# Nanobody mutations at an interface with serine acetyltransferase

The target is a serine acetyltransferase from the Terrabacteria group.

Target sequence: MSVNSKIGKGLYIGHPFAITINPESIIGENCNIHKGVTIGQENRGKKKGTPSIGNEVWIGINSTIVGNVRIGNDVLISANSFVNFDVPDHSIVIGNPGKIIPKENATKDYINNKYNDTCK

Starting nanobody, numbered sequentially rather than by an antibody scheme: QVQLVETGGGLVQAGGSLRLSCAASGNFRSIKLWGWFRQAPGKQRELVAAIIDDDDTFYADSVKGRFTISRDNTKGSVYLQMNSLKPEDTAVYYCAALALDPDGYEYFYWGRGTQVTVSS

Co-folded model of the target and the binder:
């Protein structure tokens, strides 16, 4: 994982193998990133750039998020998803290519809300 | 460690109905989301309907009002009631499940698919 990324508090990495994060990426608080995840740059077109990822984002194994896209808060990126588009707050993304399912508390049961004893 | 088996496909005339069933074996209590996908010849696989473990549902626009997803947690089963069928609904329909295992990983399981053919 690149040391130049701006990463919020409460990052959880279950198994750090095969994780690639572009150094210009922005990652919010309480995100969970799993093995085989790529957060990468797009070099051409309307989405040229790197992702900005909000708070409470759970990123499943082998998922790819690329380009100048915004991933909102409370977003579940399910295993093996491909995301090169903006994802609103409160969403589940499933599949390759990814499909957005609107869902309040999308990361319920995935992200432990008691991390770092700051949740009272 | 979830296996999915679909039943209920077949040939039906336009305007008719079919009910698809999908039974899970193994640790189906870990399933957080059930989905039905379909793939027509020469097209990408698309999400048709989903039901989440709190019973929230999602439907593709092309099937809203005609298809109903439901589940039976005691049997580990999901169903798709398909009414007012159109030739455009002709596809192989796949059951899918997203399971969150105790190791913290989400796994995506597919059934083998069942053919639905709607004659004009």
């Amino acid at each position: 994982m690149s040391v130049n990324s701006k990463i919020g508090k409460g990052l959880y990495i279950g198994h750090p193998f095969a994780i690639t994060i572009n150094p210009e990426s922005i990652i919010g608080e309480n995100c969970n990133i799993h093995k085989g995840v790529t957060i990468g740059q797009e070099n051409r077109g309307k989405k040229k750039g790197t992702p900005s990822i909000g708070n409470e984002v759970w990123i499943g194994i082998n998922s790819t998020i690329v380009g100048n896209v915004r991933i909102g808060n409370d977003v579940l990126i399910s295993a093996n998803s491909f995301v090169n588009f903006d994802v609103p707050d409160h969403s589940i993304v499933i599949g390759n290519p990814g499909k957005i399912i609107p869902k309040e508390n999308a990361t319920k049961d995935y992200i432990n809300n008691k991390y770092n004893d700051t949740c009272k | 460690q979830v296996q999915l088996v679909e039943t209920g496909g077949g040939l039906v005339q336009a305007g008719g109905s079919l009910r698809l069933s999908c039974a899970a074996s193994g640790n189906f209590r870990s399933i957080k989301l059930w989905g039905w996908f379909r793939q027509a010849p020469g097209k990408q696989r698309e999400l048709v309907a989903a039901i989440i473990d709190d019973d929230d549902t999602f439907y593709a626009d092309s099937v809203k009002g005609r298809f109903t997803i439901s589940r039976d947690n005691t049997k580990g089963s999901v169903y798709l009631q398909m009414n007012s069928l159109k030739p455009e609904d002709t596809a192989v329909y796949y059951c899918a499940a997203l399971a969150l295992d105790p190791d913290g990983y989400e796994y995506f399981y597919w059934g083998r698919g069942t053919q639905v053919t709607v004659s004009s």

All structures and binding effects here are computed predictions, and nothing was measured in the lab.

## D53N

Replacing D53 in the nanobody's CDR2 with asparagine is predicted to be neutral. The aspartate sits close to the target's D109, so two negative charges face each other. N53 removes that pairing but finds no lasting partner, and the binder's K32 loses its packing against target Y110. Either the repulsion is mild or the effects offset each other. The starting design remains the baseline.

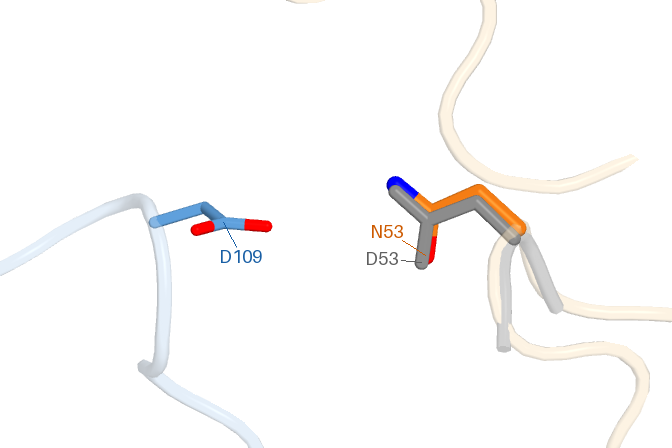
D53N beside target D109, with the old side chain in gray, the new one in orange and target residues in blue. These views use one predicted model apiece and draw its polar contacts as dashes; the description keeps to bonds found in a majority of the models.

## F108L

Predicted binding is stronger with F108L in CDR3. Phenylalanine and leucine both rest against I94 on a target strand, so the contacts do not explain the gain. One possibility is that a smaller side chain fits here more easily than a rigid ring. This candidate becomes the baseline.

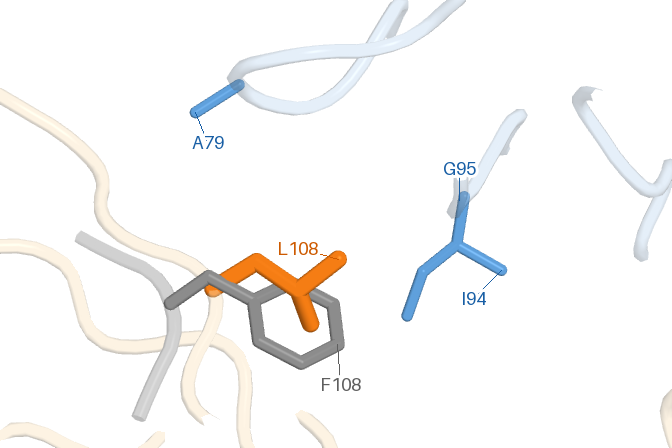
F108L with target A79, I94 and G95.

## E106Y

E106Y, also in CDR3, is predicted to be strongly deleterious. The glutamate lies against target W58, S78 and Y110, and hydrogen-bonds to Y110 and the backbone of A79. Tyrosine still touches the aromatic residues but gives up S78 and the hydrogen bonds. The salt bridge from binder K32 to target D109 also goes, as does the contact of binder L100 with target Y110.

I read E106 as a polar anchor whose geometry a bulky ring cannot reproduce. The glutamate stays.

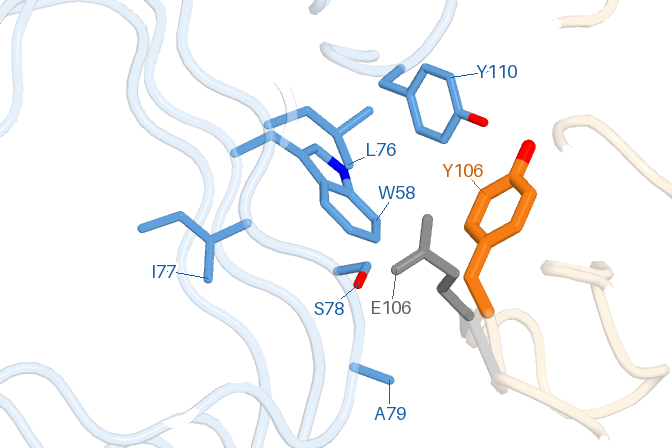
E106Y among target W58, L76, S78, A79 and Y110.

## G104D

Putting aspartate at CDR3 position 104 leaves predicted binding essentially unchanged. The glycine only grazes target H34 and W58, and D104 is similarly marginal while also brushing Y12. The binder's K32 loses its salt bridge to target D109 with no evident net cost. The new carboxylate seems to have little to engage, and the baseline keeps G104.

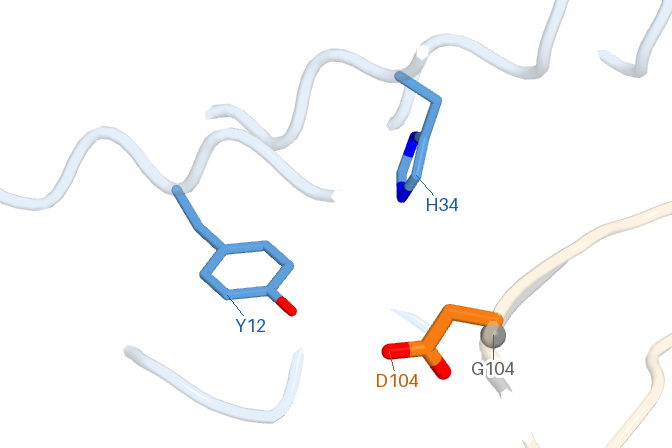
G104D near target Y12 and H34.

## L33Y

With L33Y in CDR1, predicted binding is much weaker. The leucine makes a hydrophobic contact with I92 on a target strand. The tyrosine candidate yields no reliable bound arrangement, so its contacts cannot be interpreted. A larger ring with a hydroxyl may not fit this nonpolar spot, but that is only an inference. L33 is retained.

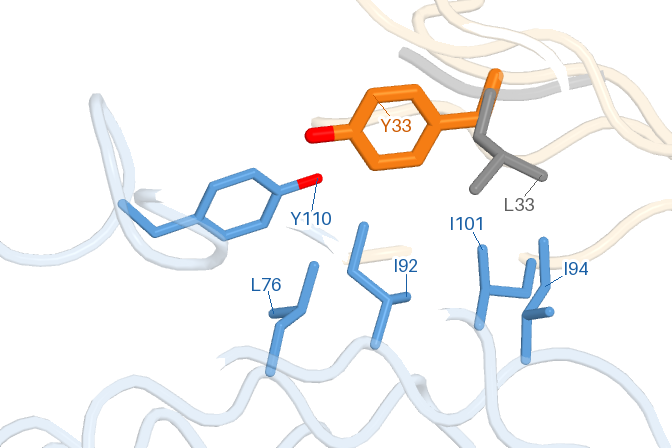
L33Y with target L76, I92, I94, I101 and Y110.

## L98Q

The CDR3 mutation L98Q is predicted to be deleterious. Leucine sits against target S78, and glutamine keeps that contact while adding a hydrogen bond to it. Around it, however, the interface shifts. Binder L33 moves from target I92 to I94, and binder I52 picks up I92. The binder's K32 and L100 lose their respective links to target D109 and Y110.

The new hydrogen bond apparently does not pay for desolvating an amide and disturbing the neighbors. The baseline keeps L98.

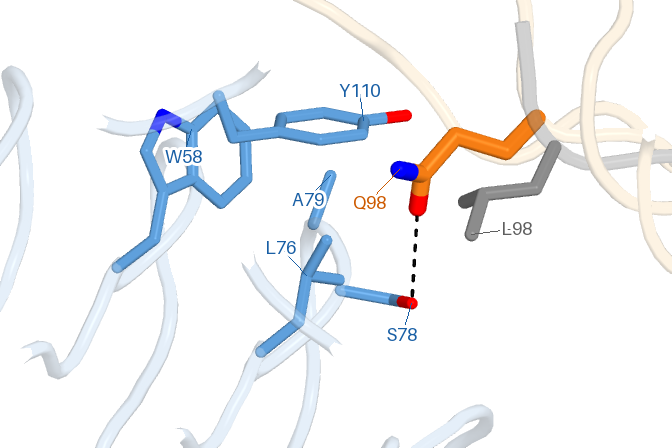
L98Q with target W58, L76, S78, A79 and Y110.

## L100Y

Tyrosine in place of L100 in CDR3 makes little difference to predicted binding. Leucine leans on target Y110, whereas the larger ring only skims Y110 and W58. Binder E106 loses contact with target W58. Target D109 loses both its salt bridge with binder K32 and its unfavorable proximity to binder D53, which may partly cancel. The mutation is not carried forward.

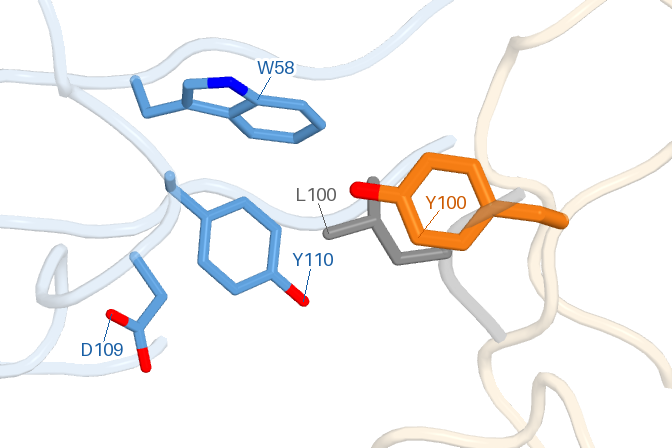
L100Y near target W58, D109 and Y110.

## K32R

Predicted binding weakens when K32 in CDR1 becomes arginine. Lysine forms a salt bridge with target D109. Arginine instead hydrogen-bonds to the backbone of target A106, lies against Y110 and comes close to the positively charged K103. That target lysine swaps its salt bridge from binder D54 to D53, and binder L100 comes off target Y110.

Conserving charge does not conserve interactions here. Trading an opposite charge for a like one plausibly contributes to the loss, and K32 stays.

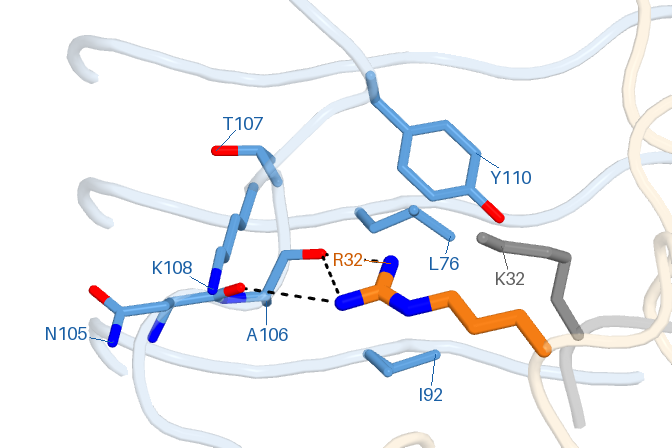
K32R with target L76, I92, A106 and Y110 among the surrounding residues.

## F58Q

F58Q in CDR2 makes predicted binding far weaker. The phenylalanine covers I101 and P102 on a target strand. Glutamine still touches I101 but replaces the packing against P102 with a hydrogen bond to its backbone. Among other shifts, binder L47 loses target K99, and D53 takes over from D54 as the binder's salt-bridge partner for target K103.

A flexible polar side chain is probably a poor substitute for a broad nonpolar face on this patch. F58 is kept.

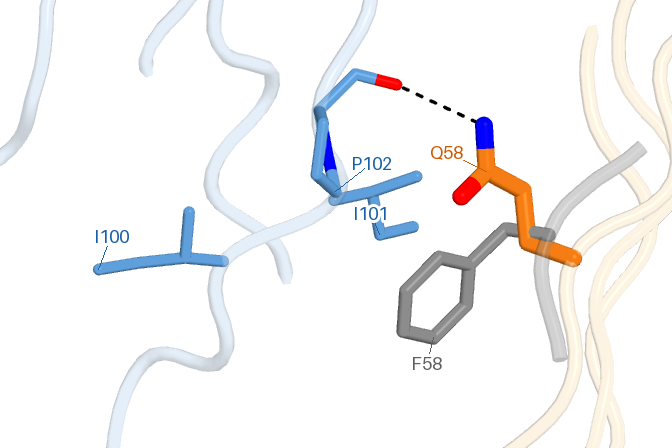
F58Q against target I100, I101 and P102.

## Y105E

Changing Y105 in CDR3 to glutamate is predicted to be beneficial. The tyrosine spreads across target H15, K35 and I61. Glutamate gives those contacts up and hydrogen-bonds to H34, in a target loop.

A well-placed polar interaction seems to be worth more here than the ring's packing. A negative charge may also suit the nearby histidines and lysine, although no salt bridge appears. The candidate becomes the baseline, which now carries F108L and Y105E.

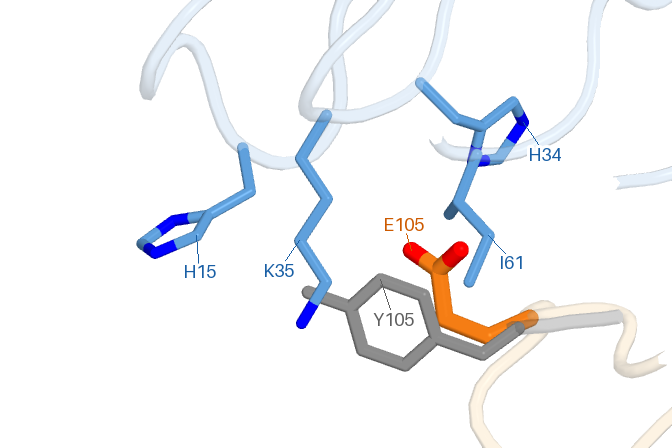
Y105E with target H15, H34, K35 and I61.

## L108D

Predicted binding gets stronger when CDR3 position 108 goes from leucine to aspartate. The side chain leaves target I94, settles against the loop residues A79 and N80, and hydrogen-bonds to N80. Elsewhere, binder D56 loses its packing against target K103.

This position evidently need not be hydrophobic, because a short side chain can use the polar loop instead. D108 joins E105 in the new baseline.

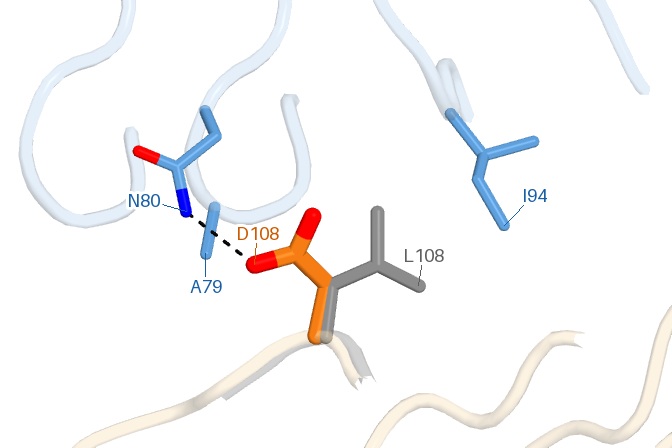
L108D with target A79, N80 and I94.

## D108N

The amide version, D108N, is predicted to be deleterious. Like aspartate, asparagine touches target A79 and hydrogen-bonds to N80. It adds a hydrogen bond to the A79 backbone but no longer lies against N80.

The side chains are nearly the same size, so the comparison points to the carboxylate's charge or its fit against N80, though no positively charged partner is evident. The baseline keeps D108.

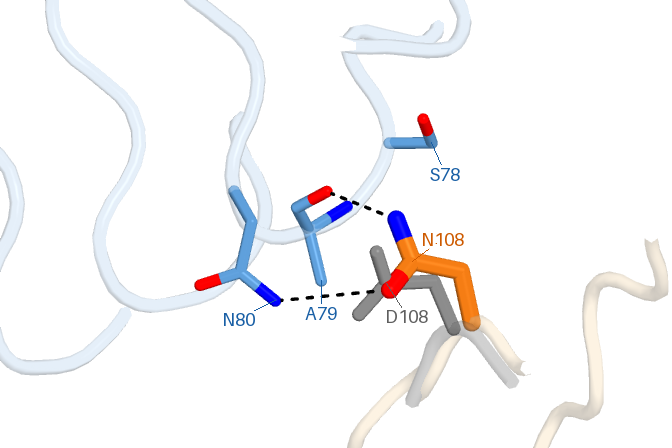
D108N beside target S78, A79 and N80.

## G104L

Leucine at CDR3 position 104 gives weaker predicted binding. Glycine's faint contacts with target H34 and W58 disappear, and leucine makes no stable ones of its own. Binder K32 and D56 gain packing against target Y110 and K103, respectively, so the contacts do not readily explain the drop.

Since aspartate was tolerated on an earlier baseline, a strict need for glycine is unlikely. An exposed hydrophobic group with nothing to cover is a more plausible problem. G104 remains.

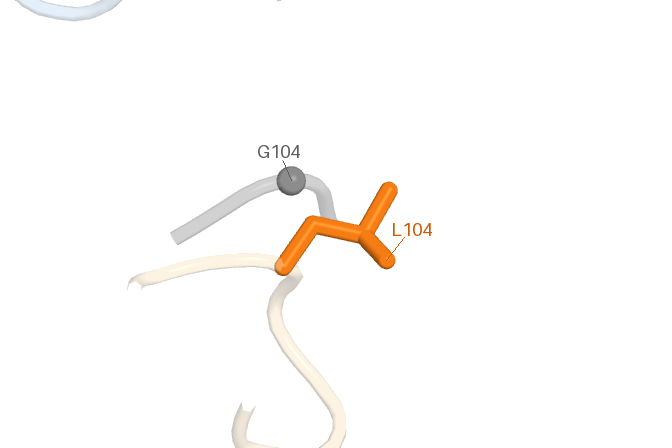
G104L, with no target residue near enough to be drawn.

## F58L

F58L in CDR2 is predicted to be deleterious. Leucine preserves the contacts with target I101 and P102, and the binder's framework residue W110 gains one with target I94. The penalty is smaller than it was for glutamine, which suggests that nonpolar character helps but that the ring's larger, flat surface also matters. The phenylalanine stays.

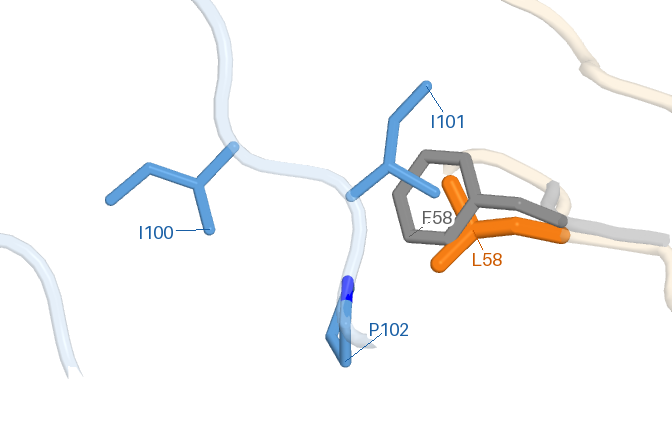
F58L against target I100, I101 and P102.

## F58R

Arginine at the same position weakens predicted binding sharply. Like glutamine, it touches target I101 and trades packing against P102 for a backbone hydrogen bond. CDR1 is disturbed too: binder L33 loses target I92, while K32 leaves target D109 for L76, Y110 and the A106 backbone.

Both polar replacements make the same trade and fare poorly, supporting the idea that this patch needs nonpolar cover. The baseline is unchanged.

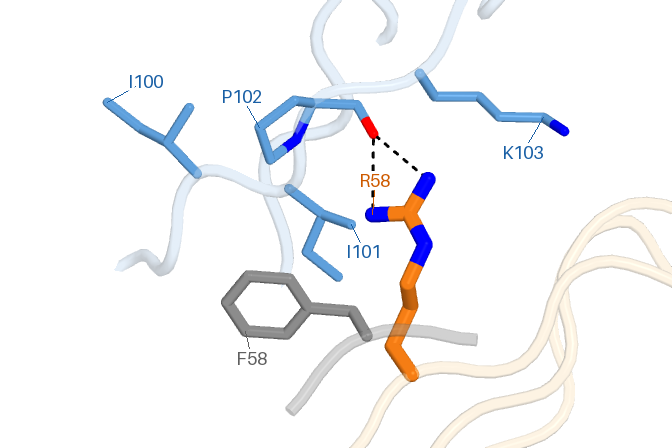
F58R with target I100, I101, P102 and K103.

## I52M

The CDR2 mutation I52M is predicted to be neutral. Isoleucine and methionine both lie against target K103, presumably along its aliphatic stem. Binder K32 gains contact with target Y110, without a clear benefit. Either hydrophobic side chain seems adequate, and I52 is kept.

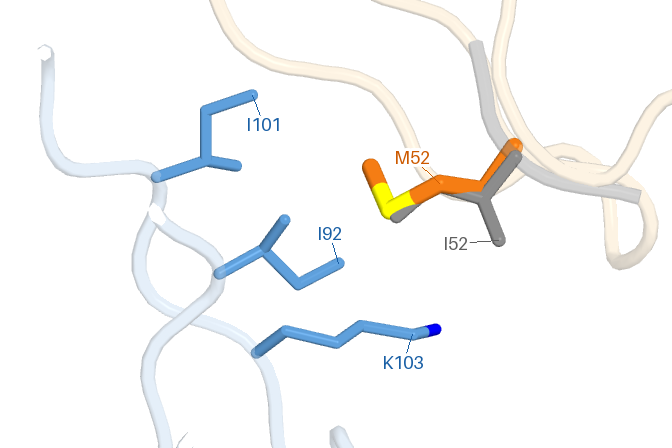
I52M with target I92, I101 and K103.

## The resulting design

The best design differs from the start by Y105E and F108D, the latter reached by way of leucine. Its predicted binding is much stronger than the starting nanobody's, and its interface is modelled with confidence.

Final sequence: QVQLVETGGGLVQAGGSLRLSCAASGNFRSIKLWGWFRQAPGKQRELVAAIIDDDDTFYADSVKGRFTISRDNTKGSVYLQMNSLKPEDTAVYYCAALALDPDGEEYDYWGRGTQVTVSS

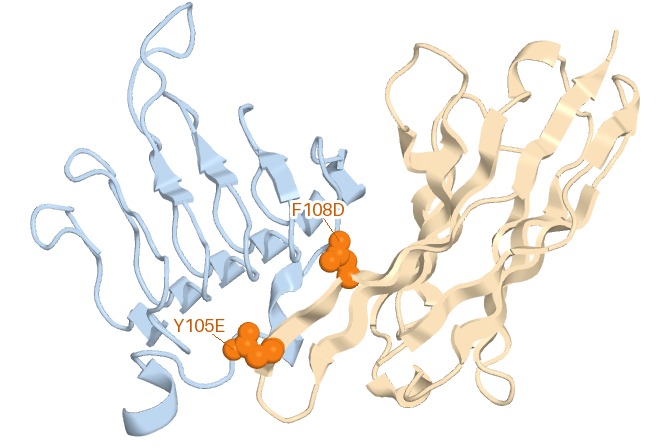
The whole final complex, with the target in pale blue, the binder in pale orange and the side chains that differ from the start as orange spheres.

## What this target wants from a binder

The predictions favor nonpolar cover over the target's strands. Binder L33 suits target I92, and an aromatic F58 suits I101 and P102. Leucine is preferred to glutamine at binder position 98, beside target S78 and I94. The framework residues F37 and L47 also contact these strands, though neither was varied.

In CDR3, the predictions favor acidic side chains with specific hydrogen-bond partners: E105 for target H34, E106 for Y110 and the A79 backbone, and D108 for N80. Charge alone is not enough, as the neutral result for G104D suggests.

Binder K32 pairs with target D109, and binder D54 and D56 with target K103. Lysine is favored over arginine at 32, although its salt bridge can vanish without a net predicted penalty. Binder positions 52, 53 and 100 tolerate the substitutions tried.

The predictions argue against tyrosine at 33 or 106, leucine at 104, asparagine in place of D108 and, especially, polar replacements for F58. A new hydrogen bond is no guarantee either: at 58, 98 and 108, candidates gain one and still have weaker predicted binding.